Antibody Fv designs against a HalOD1 output domain

The target was a HalOD1 output domain-containing protein from Haloferacaceae, possibly a single domain of the full protein. The site combined helical residues (V31, V32, V35, E36, Y54, E55, P59, D60, T63) with loop residues (E28, T29 and Q48 through R52).

Target sequence: MKRAQPDGISDSATASSGTTFDFDPGRETIVVDVVEAVSAIAGVEAQQFEPRLYEAIDPDALTRLIQSGGDGVSVSFELGEYQVTVRGRGEIEVADL

Starting Fv: VH: QVQLQESGPGLVAPSQSLSITCTVSGFSLTSYGVNWVRQPPGKGLEWLGMIYSDGSTAYNSALKSRLSISKDNSKSQVFLKMNSLHTDDTARYYCARDKFGYFDYWGQGTTLTVSS VL: DIVLTQSPASLSASVGETVTITCRASGNIYLLLAWYQQKQGKSPQLLVYYASRLADGVPSRFSGSGSGTQYSLKINSLQPDDFGSYYCQHAGQNPFTFGGGTKLEIK

The two are predicted to dock like this:
Amino acid sequence: MKRAQPDGISDSATASSGTTFDFDPGRETIVVDVVEAVSAIAGVEAQQFEPRLYEAIDPDALTRLIQSGGDGVSVSFELGEYQVTVRGRGEIEVADL
Amino acid sequence: QVQLQESGPGLVAPSQSLSITCTVSGFSLTSYGVNWVRQPPGKGLEWLGMIYSDGSTAYNSALKSRLSISKDNSKSQVFLKMNSLHTDDTARYYCARDKFGYFDYWGQGTTLTVSS
Amino acid sequence: DIVLTQSPASLSASVGETVTITCRASGNIYLLLAWYQQKQGKSPQLLVYYASRLADGVPSRFSGSGSGTQYSLKINSLQPDDFGSYYCQHAGQNPFTFGGGTKLEIK
């Protein structure tokens, strides 16, 4: 089993440790923000990606939890070939499964 | 250069079946899904269904009992089949590339007439 | 299923005027809304995605806005080439649906 070694992933993304994106949790853009974050990583990794967010997690539930929760709330789910973590403090992390 | 092109029978009798082929170039069907959309003469657009890059499908709720979408990745072809045709199925049929839920490239469409 | 209601169904306007077309969704679609232009006898073409993002090559006189269930397409300074039909489409859940369309006629 090969280990994901590099932390500097500018040339070739091995996103085993996750890539973090900022977003504004107070805006009603959380769903678009997630789709765009995963799309960016999928493009870098030249992997197939079809964002079926509504099949991975209830979008209303995600939005309500992030908007009503404090900075410490965290929601994780699988989307495509990725694990996605959305944090109440305004971070989206995308990592390989 | 991304292109999609539809081909179909043109004229079909009621109660028969439709088969339309969408041939794509400039992208891989293993990387993008494809949507089917129809437009009756003088009317609006109606989404029929789609096939995702992984081969799974989704369909228009009112039509799903009569529709089947499949593909052959190696031939770069997507297939729309519709059973039990009515004259109301007369329309221009389009295929369009799916980009994260939006249709960024469309074929020119092919006309189907359902008539006795 | 999410139903998209477009308004108006048709309108006429003069070159140089500003028009607004609306699209109301029967449930939240989370900004996952696209607008398409269809000129007479042609295939539809994408204008706007994610409610407000312009597709490549679309003039900046087109703009999309909205959130939740209420969305709009605004066309500033109408040109003769803008006449045709406009459709909204959502990707908020399966199945996808289109609005009923708006026919824009230039006076």
């Amino acid at each position: 089993m090969k280990r994901a070694q590099p932390d500097g992933i500018s040339d070739s993304a091995t996103a085993s440790s996750g890539t973090t994106f900022d977003f504004d949790p107070g805006r009603e853009t959380i769903v678009v923000d997630v789709v765009e974050a995963v799309s960016a990583i999928a493009g870098v990794e030249a992997q197939q990606f079809e964002p079926r967010l509504y099949e991975a997690i209830d979008p209303d539930a995600l939005t309500r939890l992030i908007q009503s929760g404090g900075d410490g709330v965290s929601v994780s789910f699988e989307l495509g070939e990725y694990q996605v973590t959305v944090r109440g403090r305004g971070e989206i992390e995308v990592a390989d499964l | 250069q991304v292109q999609l092109q539809e081909s179909g029978p043109g004229l079909v009798a009621p109660s028969q079946s439709l088969s339309i082929t969408c041939t794509v170039s400039g992208f891989s069907l293993t990387s993008y899904g494809v949507n089917w959309v129809r437009q009756p003469p003088g009317k609006g657009l109606e989404w029929l269904g789609m096939i995702y890059s992984d081969g799974s499908t989704a369909y228009n709720s009112a039509l799903k009992s009569r529709l089947s979408i499949s593909k052959d990745n190696s031939k770069s072809q997507v297939f729309l089949k519709m059973n039990s045709l009515h004259t109301d199925d007369t329309a221009r049929y389009y295929c369009a590339r799916d980009k994260f839920g939006y249709f960024d490239y469309w074929g020119q469409g092919t006309t189907l007439t359902v008539s006795s | 299923d999410i139903v998209l209601t477009q308004s108006p169904a048709s309108l006429s306007a003069s070159v140089g005027e500003t028009v607004t077309i609306t699209c109301r969704a029967s449930g939240n679609i989370y900004l996952l809304l696209a607008w398409y232009q269809q000129k007479q006898g042609k295939s539809p073409q994408l204008l706007v995605y994610y409610a407000s993002r312009l597709a490549d090559g679309v003039p900046s006189r087109f703009s999309g806005s909205g959130s939740g269930t209420q969305y709009s397409l605004k066309i500033n300074s109408l040109q003769p080439d803008d006449f045709g039909s406009y459709y909204c489409q959502h990707a908020g859940q399966n199945p996808f649906t289109f609005g009923g369309g708006t026919k824009l006629e230039i006076k």

Binder residues are marked HC (heavy chain) or LC (light chain) and numbered sequentially along each chain. The parent was the best design at the time. All structures and effects on binding were computed, not measured.

1. The HC D54→E + LC Y50→R form of the binder was predicted to grip the target far less tightly. In the parent, HC D54 formed a salt bridge with target R52, and LC Y50 lay against target V32 and E36. Glutamate kept the charge on a longer arm, while arginine replaced an aromatic face. The variant could not be placed reliably, and neither mutation could be singled out.

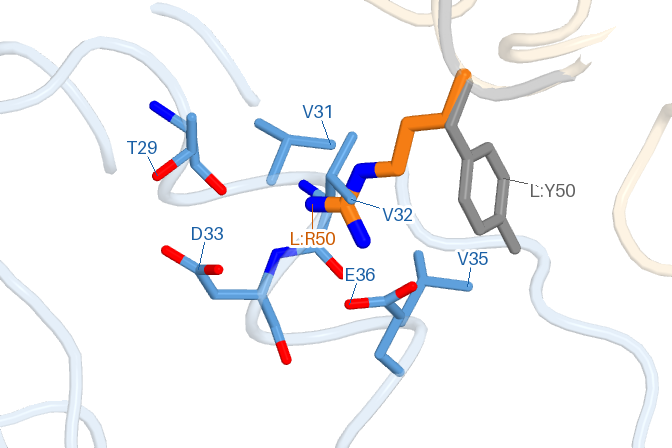
LC Y50→R overlaid on the parent's pose near target V32 and E36, with the old side chain gray, the new one orange and target residues blue. In every panel, a dashed line is a polar contact in that particular model; the text follows the consensus of the predictions, so the two can differ.

2. With HC D54→S in place, the binder was expected to bind much worse. Serine removed a charge close to target E50 but could not form the salt bridge to target R52. No dependable pose emerged, suggesting that the attraction outweighed the repulsion in this parent.

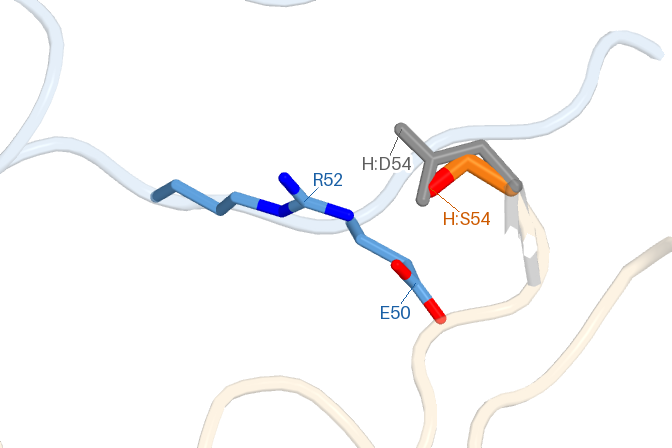
HC D54→S overlaid on the parent's pose beside target E50 and R52.

3. LC N28→H + LC Y30→K rendered the binder far weaker in the prediction. LC N28 had only grazed target D60, whereas LC Y30 rested on target V31, P59 and D60 and hydrogen-bonded to D60. Lysine offered a complementary charge but no ring, a possible cost, although the paired mutations and uncertain pose left the cause open.

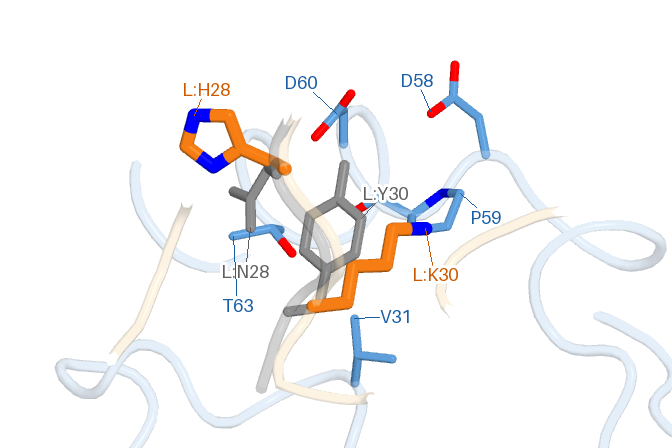
LC N28→H + LC Y30→K overlaid on the parent's pose near target V31, P59 and D60.

4. LC Y30→H appeared beneficial to predicted binding. Histidine kept the packing against target V31, P59 and D60 and the hydrogen bond to D60. A smaller polar ring may have suited this partly acidic patch, but the unchanged contacts did not explain the gain. This design became the parent.

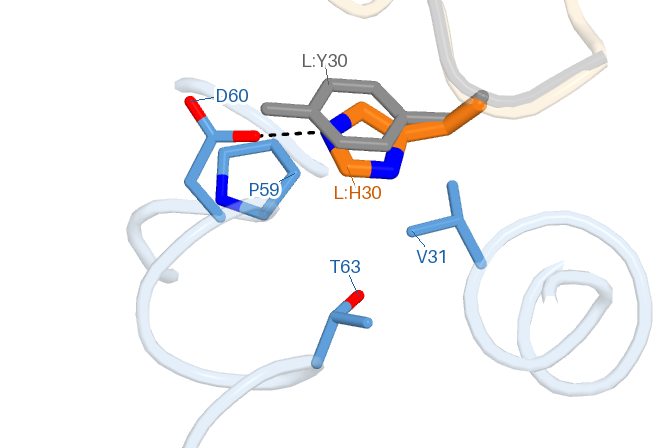
LC Y30→H beside target V31, P59, D60 and T63.

5. With LC H30→M + LC F96→W, the modelled grip was much worse. Methionine lacked the ring and hydrogen-bond donor that LC H30 presented to target D60. Tryptophan added bulk where LC F96 had just brushed target Y54. Either could have contributed, and the model settled on no clear binding mode.

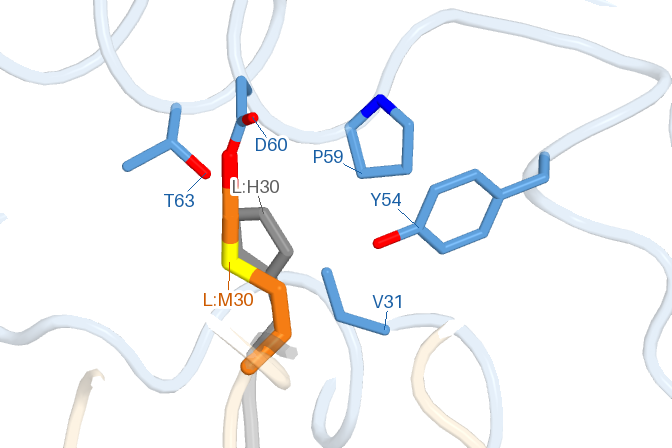
LC H30→M near target V31, P59 and D60.

6. LC L32→Q + LC Y50→E was judged a large predicted loss. LC L32 had covered target V31, and LC Y50 had covered target V32 and E36. The new pose was unreliable, but polar side chains probably suited the valines poorly, and glutamate may have repelled target E36.

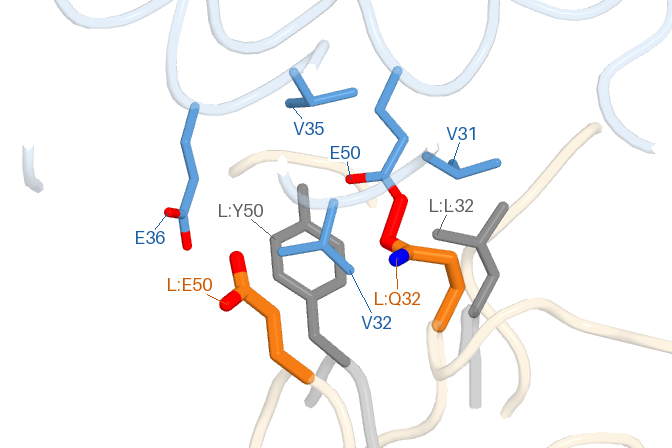
LC L32→Q + LC Y50→E near target V31, V32 and E36.

7. The HC D54→G + HC F100→V form was computed to hold the target far less tightly, and its placement was uncertain. Glycine gave up the charge that paired with target R52, as serine had in design 2. Valine also had less reach than HC F100, which spanned target V35, S39, F49 and P51, but its own effect was not isolated.

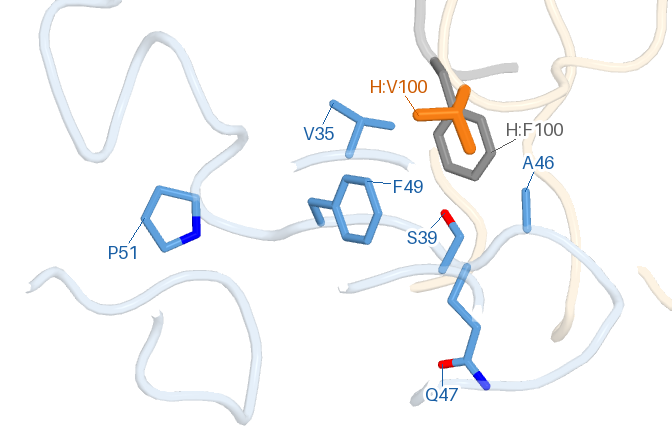
HC F100→V near target V35, S39, F49 and P51.

8. With HC Y32→K in place, predicted binding fell sharply. The tyrosine had made only glancing contact with target E50, so the contacts did not explain the result. Although lysine might seem a match for that glutamate, no trustworthy complex was obtained.

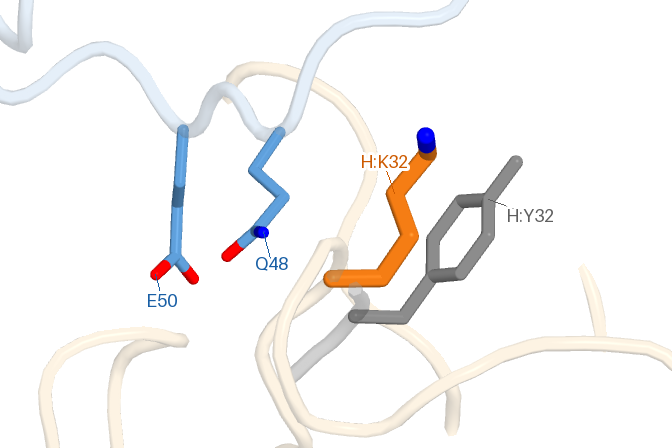
HC Y32→K near target Q48 and E50.

9. LC R53→N left the binder with much lower predicted affinity and no well-defined pose. The arginine, in CDR-L2, had formed a salt bridge with target E36. Asparagine is shorter and neutral, so losing that charge pair was the likely cause.

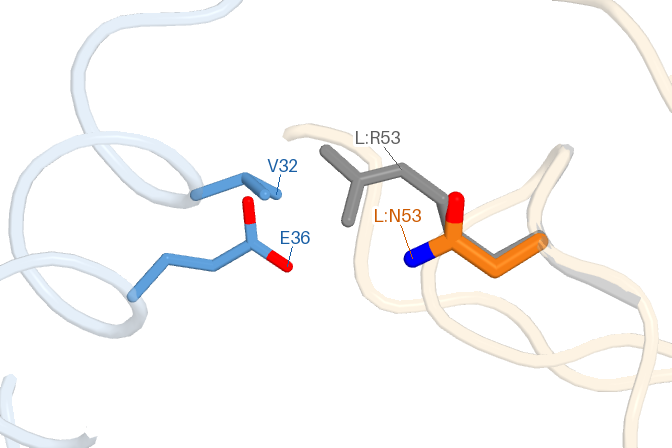
LC R53→N overlaid on the parent's pose beside target V32 and E36.

10. HC G33→K appeared strongly detrimental to modelled binding. This CDR-H1 glycine had hydrogen-bonded to target E50 through its backbone. A long side chain may have crowded that close approach despite its favorable charge, although the pose was too uncertain to show this.

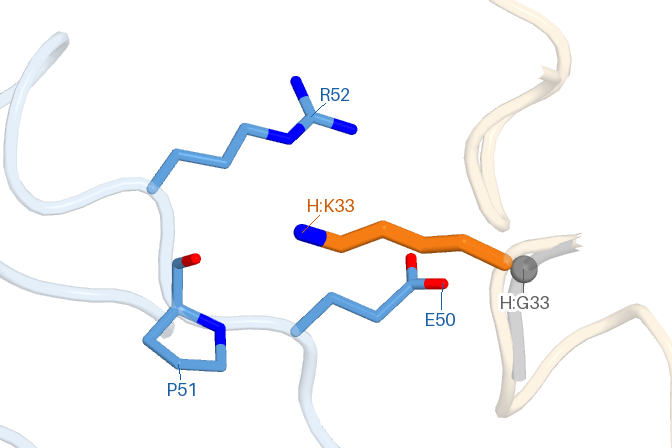
HC G33→K overlaid on the parent's pose beside target E50, P51 and R52.

11. With HC F100→Q + LC L31→Q, the binder was predicted to grip the target better. Of the phenylalanine's partners (target V35, S39, F49 and P51), HC Q100 kept only F49. LC Q31 stayed on target T29 but left V32. Reduced packing did not explain a gain, though polar amides may have been better tolerated where partly exposed. Both mutations were carried forward, with neither tested alone.

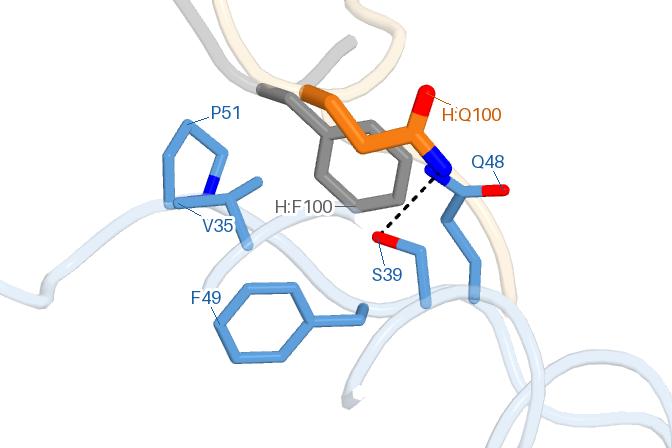
HC F100→Q among target V35, S39, F49 and P51.

12. HC Y32→A + HC Y52→L came out as a predicted gain. HC Y32, by then resting on target Q48, became an alanine that only skimmed target E50. HC L52 kept the tyrosine's packing on target E50 but not on R52. In this model HC D98, rather than HC D54, paired with target R52, and HC Q100 hydrogen-bonded to the target backbone. Removing two bulky rings may have let the loops settle differently. The pair entered the parent together.

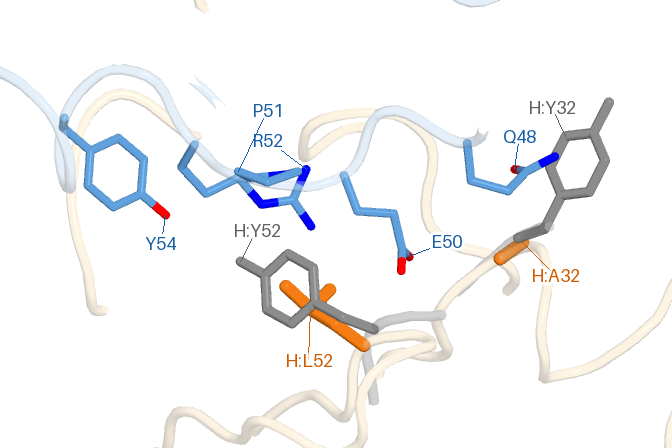
HC Y32→A + HC Y52→L near target Q48, E50 and R52.

13. The HC L52→W + HC S56→D form was expected to grip far less tightly. Tryptophan reached target R52 as well as E50. HC S56 had made no stable contact, and the aspartate paired with target R52 but sat near the like-charged E55. HC D54 regained target R52 while HC D98 lost it, and HC Q100 lost its packing on target V35 and its bond to the F49 backbone. These costs apparently outweighed the added salt bridges.

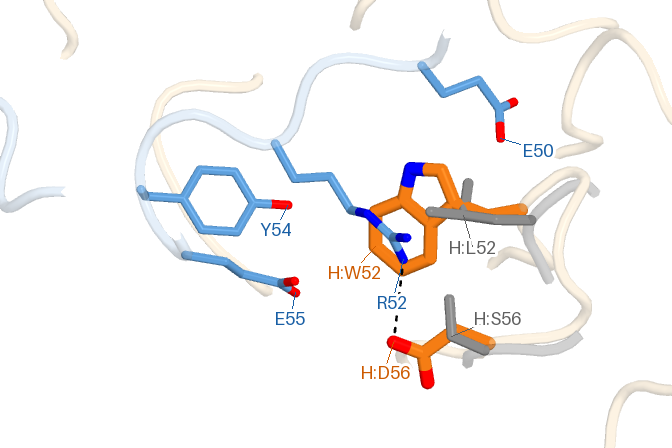
HC L52→W + HC S56→D near target E50, R52 and E55.

14. With LC N94→P in place, computed binding was much worse. Proline still touched target Y54 but could not keep the asparagine's hydrogen bonds to target Y54 and E55. HC G33 and HC L52 also lost target E50, and HC S31 lost target Q48. New contacts, including a salt bridge from HC K99 to target E50, evidently did not compensate.

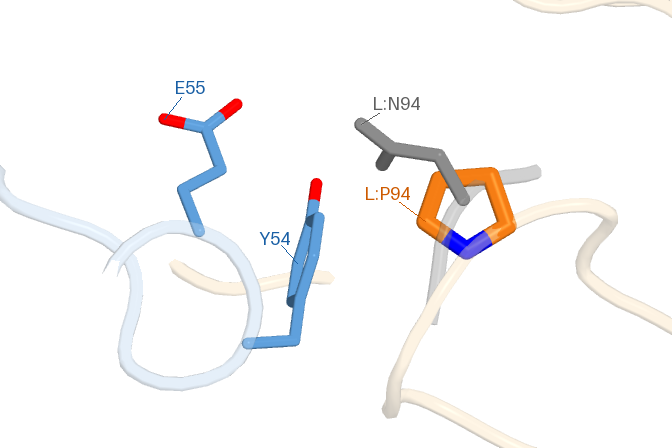
LC N94→P beside target Y54 and E55.

15. LC A51→G + LC N94→P rendered the binder far weaker in the model. LC position 51 had no lasting target contact before or after. The hydrogen bonds to target Y54 and E55 disappeared, along with the same HC contacts as in design 14, suggesting that proline was again responsible.

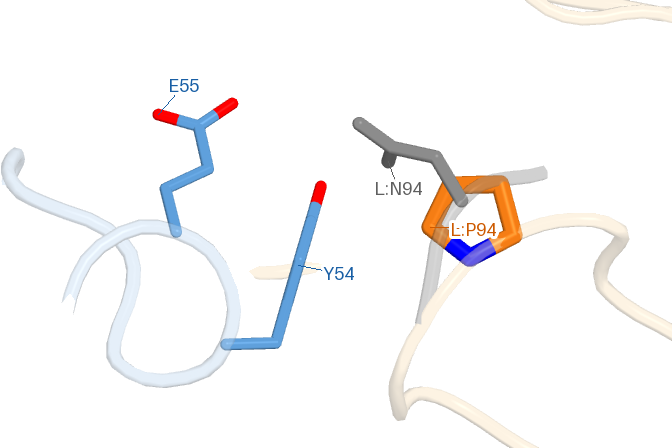
LC N94→P with target Y54 and E55.

16. HC L52→W + LC N94→P appeared detrimental to predicted binding. Proline again forfeited both hydrogen bonds, while tryptophan added packing on target R52. HC D54 and HC S56 engaged target R52 as HC D98 released it, and HC Q100 lost its hold on target V35 and the F49 backbone. The drop was smaller than with proline alone, so tryptophan may have offset some of the cost.

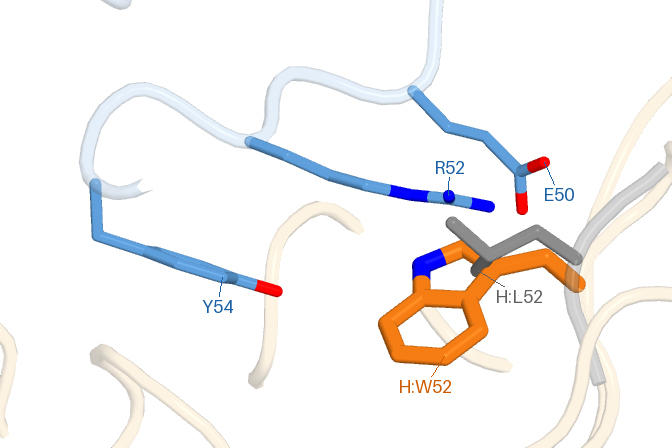
HC L52→W beside target E50, R52 and Y54.

Design 12 was the best overall, with a confidently modelled interface and far better predicted binding than the start. It carried HC Y32→A + HC Y52→L + HC F100→Q and LC Y30→H + LC L31→Q.

Final Fv: VH: QVQLQESGPGLVAPSQSLSITCTVSGFSLTSAGVNWVRQPPGKGLEWLGMILSDGSTAYNSALKSRLSISKDNSKSQVFLKMNSLHTDDTARYYCARDKQGYFDYWGQGTTLTVSS VL: DIVLTQSPASLSASVGETVTITCRASGNIHQLLAWYQQKQGKSPQLLVYYASRLADGVPSRFSGSGSGTQYSLKINSLQPDDFGSYYCQHAGQNPFTFGGGTKLEIK

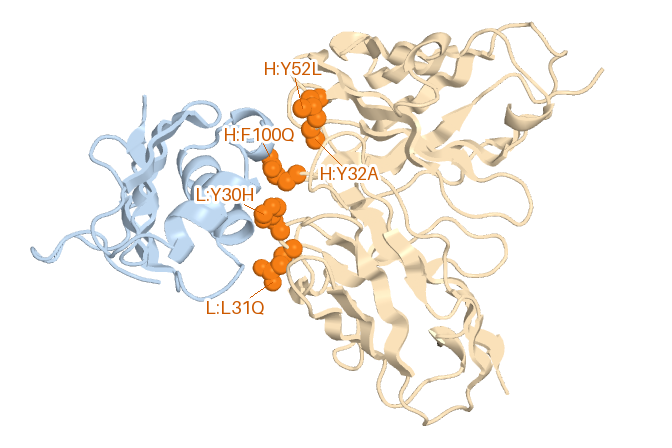
The final complex, with the target pale blue, the binder pale orange and side chains that differ from the start shown as orange spheres.

On the target's helices, the predictions favored a hydrogen-bonding ring at LC 30, preferably histidine, against V31, P59 and D60. They also favored keeping LC L32 and LC Y50 over the target's valines, LC R53 opposite target E36, and LC N94 for hydrogen bonds to target Y54 and E55.

Along the target's Q48–R52 loop, they favored glycine at HC 33, which bonded to target E50 alongside HC S53, and an acidic partner for target R52 (first HC D54, finally HC D98). Alanine at HC 32 with leucine at HC 52, and glutamine at both HC 100 and LC 31, were supported only as pairs.

The predictions argued against proline at LC 94, lysine at HC 32 or HC 33, and removing the charge partners of target E36 or R52. Neither extra contacts nor added positive charge near this acidic surface was enough to improve predicted binding.